Minibinder variants against the toxin CcdB

A methionine flanked by two leucines marks the hydrophobic C-terminal helix of the target, the toxin CcdB from Paracoccaceae. The binder is a helical miniprotein of 88 residues.

Target sequence: MADQFDLYRMAEGDYVIVLQSDLLDDLNTRAVCLAIPEGAAVPALSALSPVLTAGDIRLRLAPHVLATLTVAELGSFVASFSHERDRIIRAFDLMLTGS

Starting binder sequence: SNMSLYDVLVKYIEELIEKDFETLEEFKEEYKRAVKQYYADKGEELSDIALKIIDDFATFGAWAYEQSKKGNKIVFLSAEFILEILNS

Predicted starting complex, target first:
């Protein structure tokens, strides 16, 4: 249902990318990461925030802003970013290791 | 030891949000000092990218500090759990 690297727009307007492996899809919760659409009035994130694209959508990943949400709290599906998997994983590896 | 940079960054946020600071800038400066001191005590040099990550987490920690003072509970995922979530 909510697949890994899917982008959702929550009811309050924030965007999140699902991080949780599809092997854990039996859970009613999803670990997610904040996503910031290009053009949003949000301060530039520095070293960890790759720009990711899906069609016309451009967003910056915020790997340091994580949450656990119920599937209901995800809101509306926007797009899959599964093709950006390597960039997403690399951002987390950089954050976790500093190298 | 096995503490990742992320584990160290979270450790000091969790420790410092329990203290009182007169300004958010005072929080950020103490946070950066404490993290850098941890690595200095281990004899480890921090890369330019690690220093930038520390700066980002100082700003994030200041936000978490504000949330804690408002009574909002901040829960951080462990590095081990993040890696488990990402791997199939």
């Amino acid at each position: 249902m909510a697949d890994q690297f899917d982008l959702y727009r929550m009811a309050e307007g924030d965007y999140v990318i699902v991080l949780q492996s599809d092997l854990l899809d039996d859970l009613n919760t999803r670990a997610v990461c904040l996503a910031i659409p290009e053009g949003a009035a949000v301060p530039a994130l520095s070293a960890l925030s790759p720009v990711l694209t899906a069609g016309d959508i451009r967003l910056r990943l915020a790997p340091h802003v994580l949450a656990t949400l119920t599937v209901a709290e995800l809101g509306s599906f926007v797009a899959s970013f599964s093709h950006e998997r390597d960039r997403i994983i690399r951002a987390f590896d950089l954050m976790l290791t500093g190298s | 030891s096995n503490m990742s940079l992320y584990d160290v960054l979270v450790k000091y946020i969790e420790e410092l949000i329990e203290k009182d600071f007169e300004t958010l800038e005072e929080f950020k400066e103490e946070y950066k000092r404490a993290v850098k001191q941890y690595y200095a005590d281990k004899g480890e040099e921090l890369s330019d990218i690690a220093l930038k990550i520390i700066d980002d987490f100082a700003t994030f920690g200041a936000w978490a500090y504000e949330q804690s003072k408002k009574g909002n509970k901040i829960v951080f995922l462990s590095a081990e759990f993040i890696l488990e979530i990402l791997n199939s």

All structures and binding outcomes here are computed, not measured. Each round mutates the baseline, meaning the best design so far, and is compared with it. The first baseline is the starting design, which cannot be placed reliably on the target.

Round 1. According to the structural model, Tyr6→Val/Leu83→Tyr decreases binding to the target. The mutations remove a ring from the binder's helix 1 and add one to helix 4. Neither design has a dependable pose, so contacts cannot explain the difference. The baseline stays.

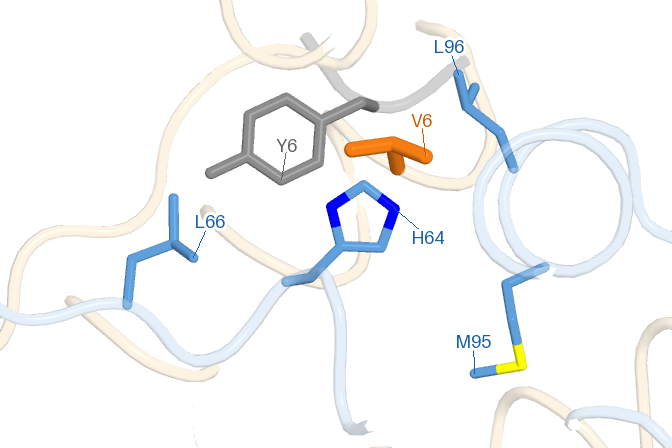
Tyr6→Val, with the old side chain in gray, the new one in orange, and target His64, Leu66, Met95 and Leu96 in blue. Only one of the repeated predictions is pictured each time, with dashes for its possible hydrogen bonds; the discussion ignores those that don't recur across predictions.

Round 2. Logged Leu77→Phe. Predicted affinity for the target: greatly improved. The binder now takes a well-defined position, with this loop residue resting against Leu66 and Ala67 on a target strand. The broad, flat ring probably covers that nonpolar surface better than leucine can. Phe77 is carried forward.

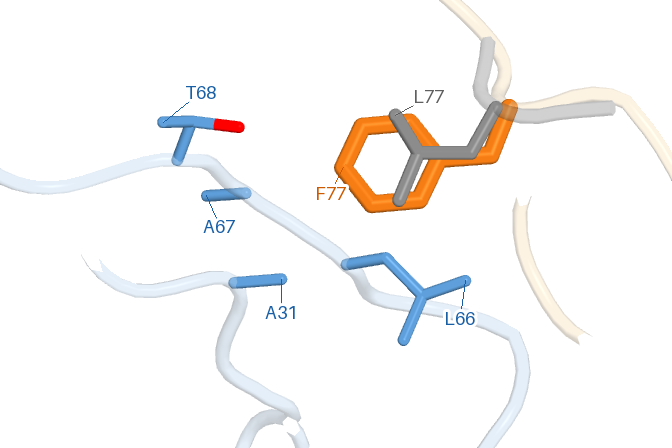
Leu77→Phe beside target Ala31, Leu66, Ala67 and Thr68.

Round 3. Incorporating Ser88→Ala is expected to reduce affinity. The binder's last residue hydrogen-bonds to target Ser21 through its backbone, and alanine keeps that bond. The contacts leave the loss unexplained, though a hydroxyl may suit this polar spot better than a bare methyl group. Ser88 stays.

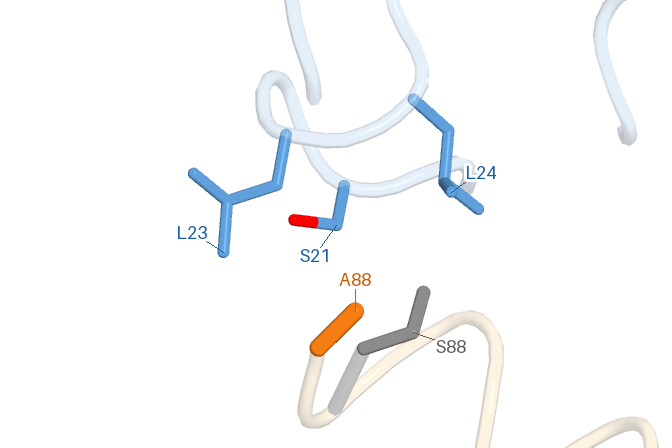
Ser88→Ala near target Ser21, Leu23 and Leu24.

Round 4. Next to the baseline, the Asp56→Asn/Ile85→Gln variant is predicted to bind far worse, and its placement becomes uncertain. In the baseline, Asp56 in helix 3 touches target Leu45 and hydrogen-bonds to the backbone of Ser46 and Ala47. Ile85 in helix 4 lies against target Leu19 and Ala31 and shares a backbone hydrogen bond with Ser21. Either a weaker acceptor at 56 or a polar amide at 85 could be responsible.

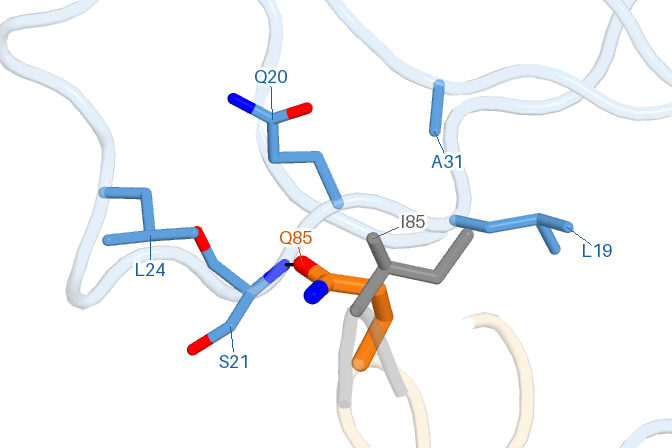
Ile85→Gln with target Leu19, Gln20, Ser21 and Ala31.

Round 5. After Leu5→Asn/Phe57→Asn, the binder is expected to bind much more loosely, and no reliable pose remains. Baseline Leu5 in helix 1 meets target Thr97 and forms a backbone hydrogen bond with Leu96, while Phe57 in helix 3 covers target His64 and Met95. Small, polar asparagines probably cannot replace this packing, but the two effects are not separated.

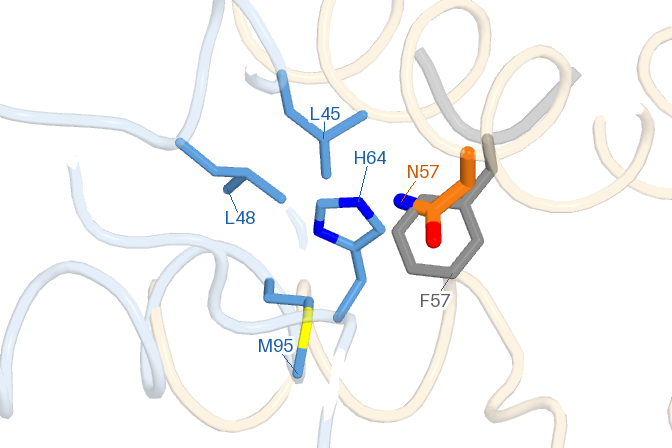
Phe57→Asn, overlaid on the earlier design's pose, with target Leu45, Leu48, His64 and Met95.

Round 6. With Ile53→Thr, computed binding comes out far weaker than for the baseline. Ile53 in helix 3 sits against target Leu48 and Leu94, linking a loop to the C-terminal helix. Threonine keeps the branched shape but is shorter and brings a hydroxyl to these leucines, which may be why the variant has no settled pose.

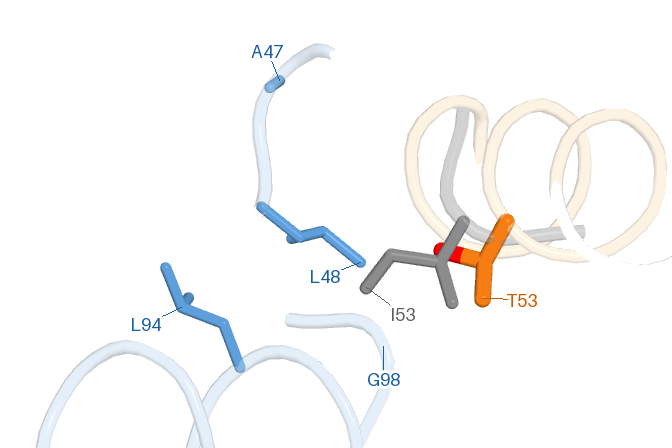
Ile53→Thr among target Ala47, Leu48, Leu94 and Gly98.

Round 7. According to the structural model, Leu86→Lys sharply decreases binding. Leu86 in helix 4 nestles against target Leu19, Ile89 and Phe92, and its backbone hydrogen-bonds to Gln4. The lysine variant cannot be positioned with confidence, plausibly because burying a charge in this hydrophobic cluster is costly.

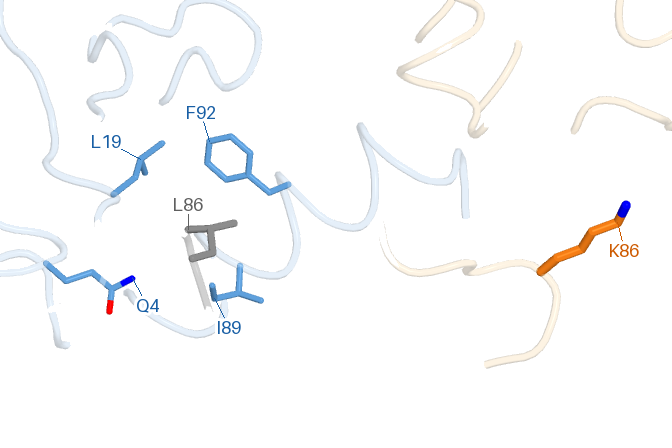
Leu86→Lys, superimposed on the earlier design's pose, with target Gln4, Leu19, Ile89 and Phe92.

Round 8. Logged Tyr6→Arg. Predicted affinity: much worse, with the pose no longer defined. Tyr6 in helix 1 lies against target Met95 and Leu96 and makes a backbone hydrogen bond with the latter. A flexible, charged arginine is probably a poor substitute for a ring on these greasy side chains.

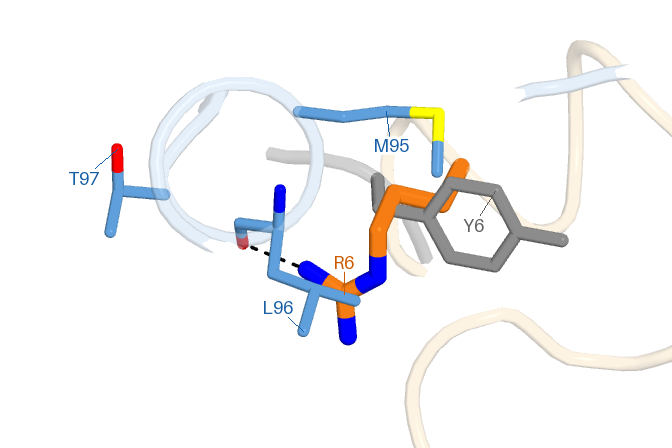
Tyr6→Arg beside target Met95, Leu96 and Thr97.

Round 9. Incorporating Leu86→Ile is expected to reduce affinity greatly. Leucine's fit against target Leu19, Ile89 and Phe92 gives way to an uncertain pose. Isoleucine is just as large and similarly hydrophobic but branches closer to the backbone, which suggests that shape matters here as well as polarity.

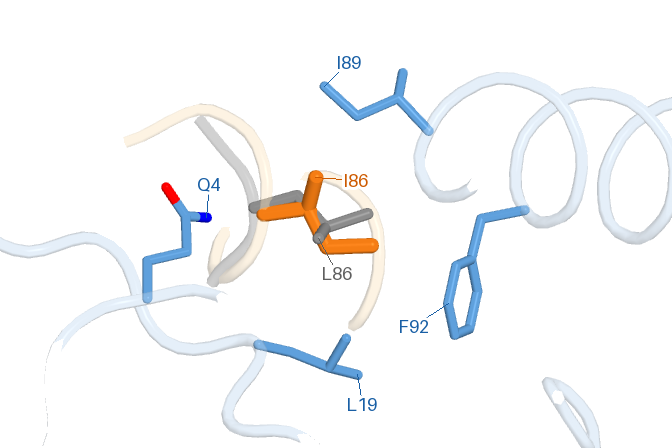
Leu86→Ile with target Gln4, Leu19, Ile89 and Phe92.

Round 10. Next to the baseline, the Phe60→Asn/Ile85→Trp variant binds far worse in the model and has no trustworthy placement. The first mutation removes a helix 3 ring from target His64. The second puts a bulky indole where isoleucine meets target Leu19 and Ala31. Lost packing, crowding or both could account for the result.

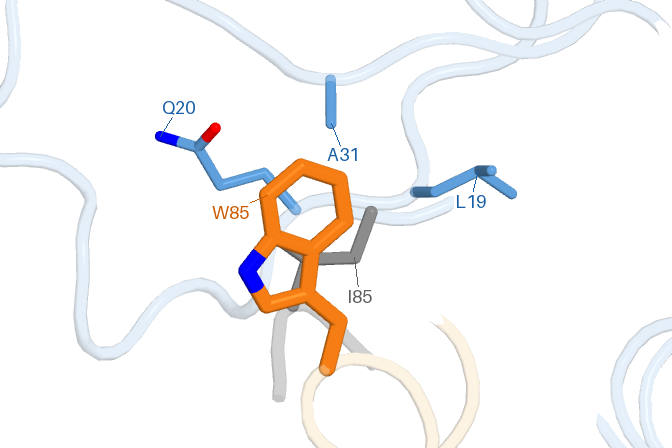
Ile85→Trp near target Leu19, Gln20 and Ala31.

Round 11. After Leu5→Phe, the binder is predicted to bind much more tightly. Position 5 keeps its backbone hydrogen bond with target Leu96 and its contact with Thr97, and now reaches Gly98 too. Glycine leaves the target's backbone exposed, which likely gives a flat ring room to lie close. Phe5 joins Phe77 in the baseline.

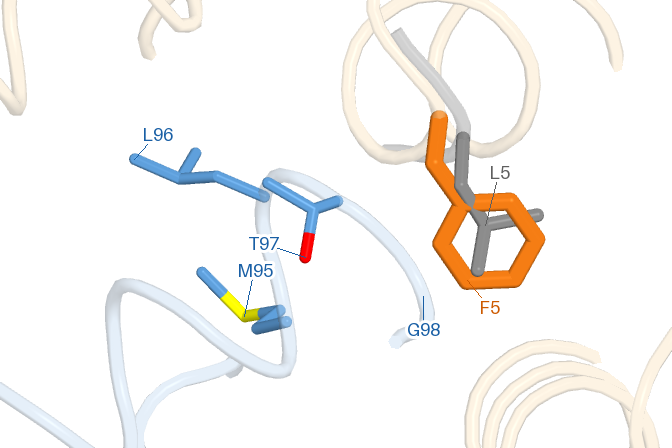
Leu5→Phe alongside target Met95, Leu96, Thr97 and Gly98.

Round 12. With Phe77→Ile, modelled binding comes out far weaker than for the baseline. Here the ring spans target Ala31, Leu66 and Ala67, whereas isoleucine reaches only Leu66. Binder Leu86 also loses touch with target Ile89. Together with round 2, this suggests that branched aliphatic side chains cover too little of the strand surface.

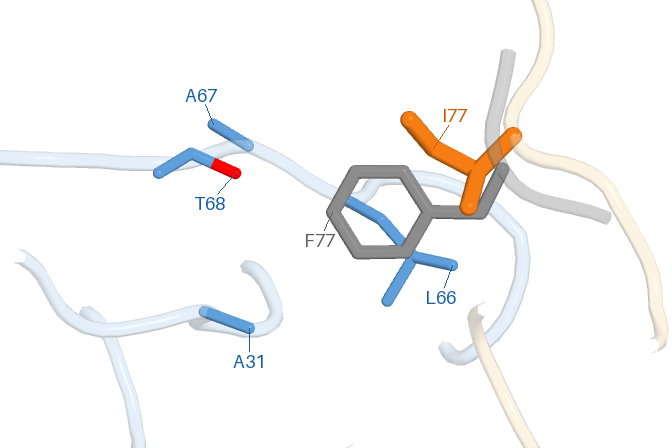
Phe77→Ile beside target Ala31, Leu66, Ala67 and Thr68.

Round 13. According to the structural model, Phe5→Met/Ile85→Leu strongly decreases binding, leaving no convincing pose. A flexible chain replaces the ring on target Thr97 and Gly98, and the branch point shifts in the residue facing target Leu19 and Ala31. Hydrophobicity alone seems insufficient for this pair, though neither mutation can be singled out.

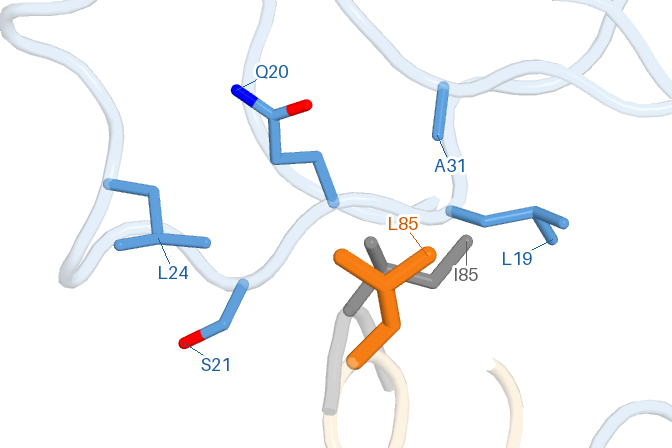
Ile85→Leu with target Leu19, Gln20, Ser21 and Ala31.

Round 14. Logged Lys42→Glu. Predicted affinity: roughly maintained. Neither side chain at this helix 2 position makes lasting contact with the target, which is probably why reversing the charge matters so little. The baseline keeps Lys42.

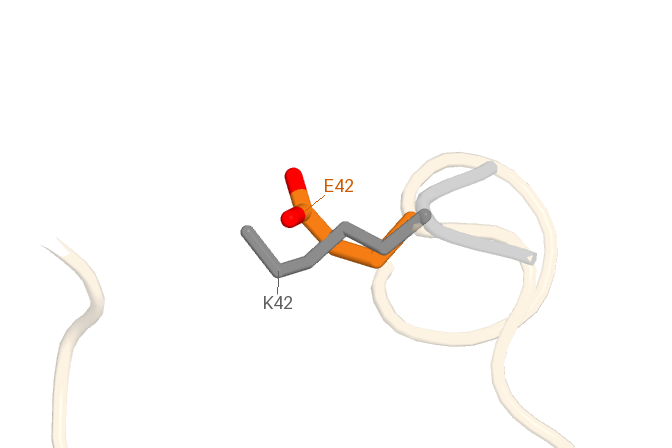
Lys42→Glu, with no target residue near enough to be drawn.

Round 15. Incorporating Tyr6→Phe is expected to reduce affinity. Phenylalanine preserves the packing against target Met95 and Leu96 and the backbone hydrogen bond, while binder Phe77 slips away from target Ala31. Removing the hydroxyl may subtly shift how the binder sits, but the contacts at position 6 show no cause. Tyr6 stays.

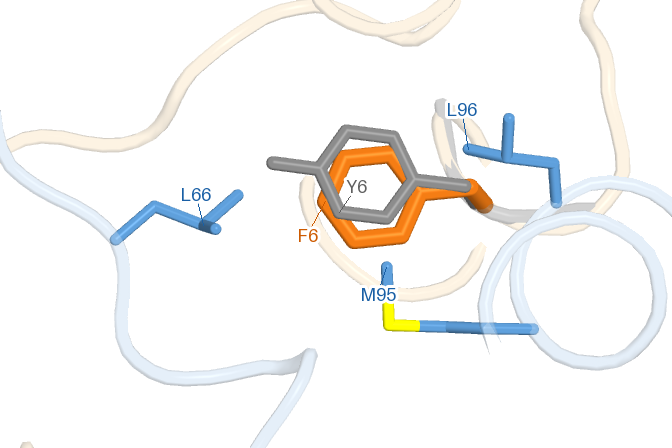
Tyr6→Phe near target Leu66, Met95 and Leu96.

Round 16. Next to the baseline, the Ser4→Thr/Tyr6→Phe variant is predicted to bind worse. Loop position 4 only grazes target Leu96 with either side chain. Position 6 again keeps its contacts, and Phe77 again loses target Ala31. The resemblance to round 15 suggests that Tyr6→Phe drives the loss and threonine does not rescue it.

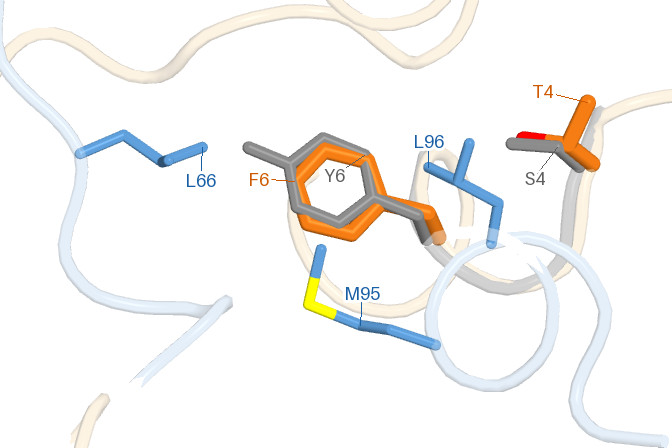
Ser4→Thr/Tyr6→Phe with target Leu66, Met95 and Leu96.

Round 17. After Leu86→Gln, the binder is expected to bind far more loosely, and its position on the target is unresolved. Glutamine offers a polar amide where leucine meets target Leu19, Ile89 and Phe92. Even without the charge tried in round 7, a polar side chain appears unsuited to this cluster.

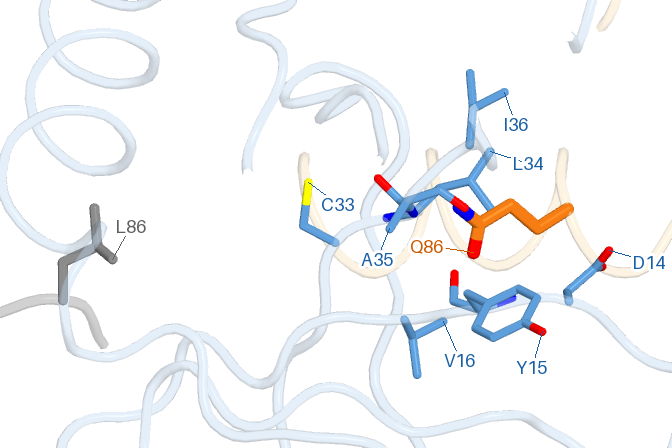
Leu86→Gln, overlaid on the earlier design's pose, with target Asp14 to Val16 and Cys33 to Ile36.

Round 18. With Ser4→Ala/Phe81→Glu, computed binding comes out stronger than for the baseline. Position 4 still just brushes target Leu96, and position 81 in helix 4 has no persistent target contact before or after. Elsewhere, binder Asp56 gains a hydrogen bond to target Ser46, and binder Ser88 gains one to the backbone of target Ser21, while Ile85 loses its backbone bond to that serine. The benefit may be indirect and cannot be assigned to either mutation. Both are carried forward.

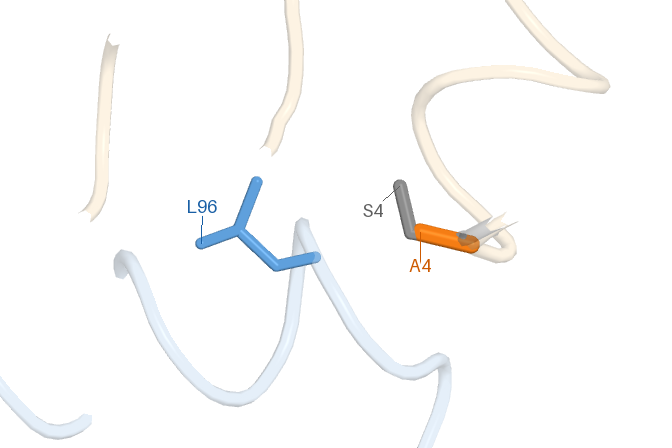
Ser4→Ala beside target Leu96.

Round 19. According to the structural model, Phe5→Leu/Ala50→Val leaves binding about the same. Leu5 keeps the contacts with target Leu96 and Thr97 but gives up Gly98. Val50 in helix 3 now presses against that glycine, which alanine hardly reaches, and Asp56 loses its added bond to target Ser46. Given round 11, valine plausibly compensates for the missing ring, although it is not tested alone. Neither mutation is kept.

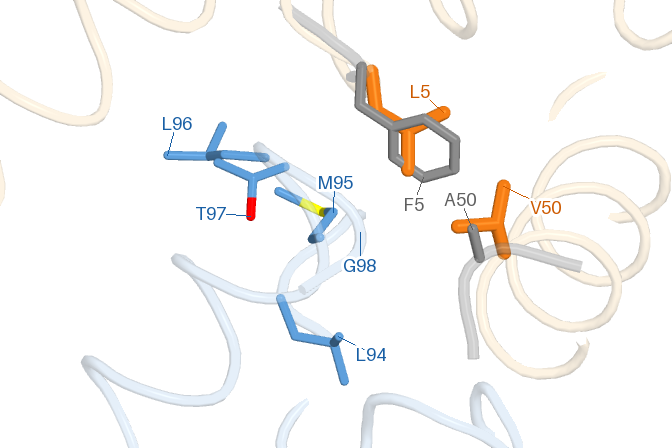
Phe5→Leu/Ala50→Val along target Leu94 to Gly98.

The best design overall is the round 18 variant, which differs from the start by Ser4→Ala/Leu5→Phe/Leu77→Phe/Phe81→Glu. It is predicted to bind far better than the starting design, and its interface is modelled with confidence.

Final binder sequence: SNMAFYDVLVKYIEELIEKDFETLEEFKEEYKRAVKQYYADKGEELSDIALKIIDDFATFGAWAYEQSKKGNKIVFFSAEEILEILNS

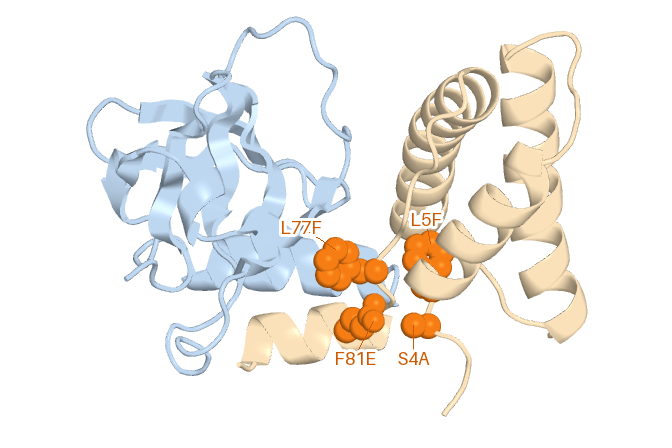
The whole final complex, with the target in pale blue, the binder in pale orange and the side chains that differ from the start as orange spheres.

Against this target, the predictions favor closely fitted hydrophobic side chains with hydrogen bonds around them. At the target's C-terminal end, from Leu94 to Gly98, they favor phenylalanine at binder position 5 and tyrosine at 6, both bonded through the backbone to target Leu96. Isoleucine at 53 bridges target Leu48 and Leu94. Over the strand bearing target Leu66 and Ala67, phenylalanine at 77 does far better than leucine or isoleucine. At the cluster of target Leu19, Ile89 and Phe92, leucine at 86 does far better than every alternative tried.

The predictions also support keeping binder Asp56 at the target's Ser46 and Ala47 loop, Phe57 and Phe60 on target His64, and Ile85 against target Leu19 and Ala31, although that evidence comes only from paired mutations. Serine is preferred to alanine at 88, beside target Ser21. Binder Ile49, Ile82 and Leu83 add nonpolar packing that no round tests in isolation. Ala4 and Glu81 are favored as a pair despite having little direct contact.

The modelled results argue against polar or charged side chains at the hydrophobic contacts, notably positions 6, 53 and 86. They also warn against assuming that a conservative swap is harmless: moving a branch at 86 or removing a hydroxyl at 6 lowers predicted affinity, whereas reversing a charge at 42, off the interface, leaves it about the same.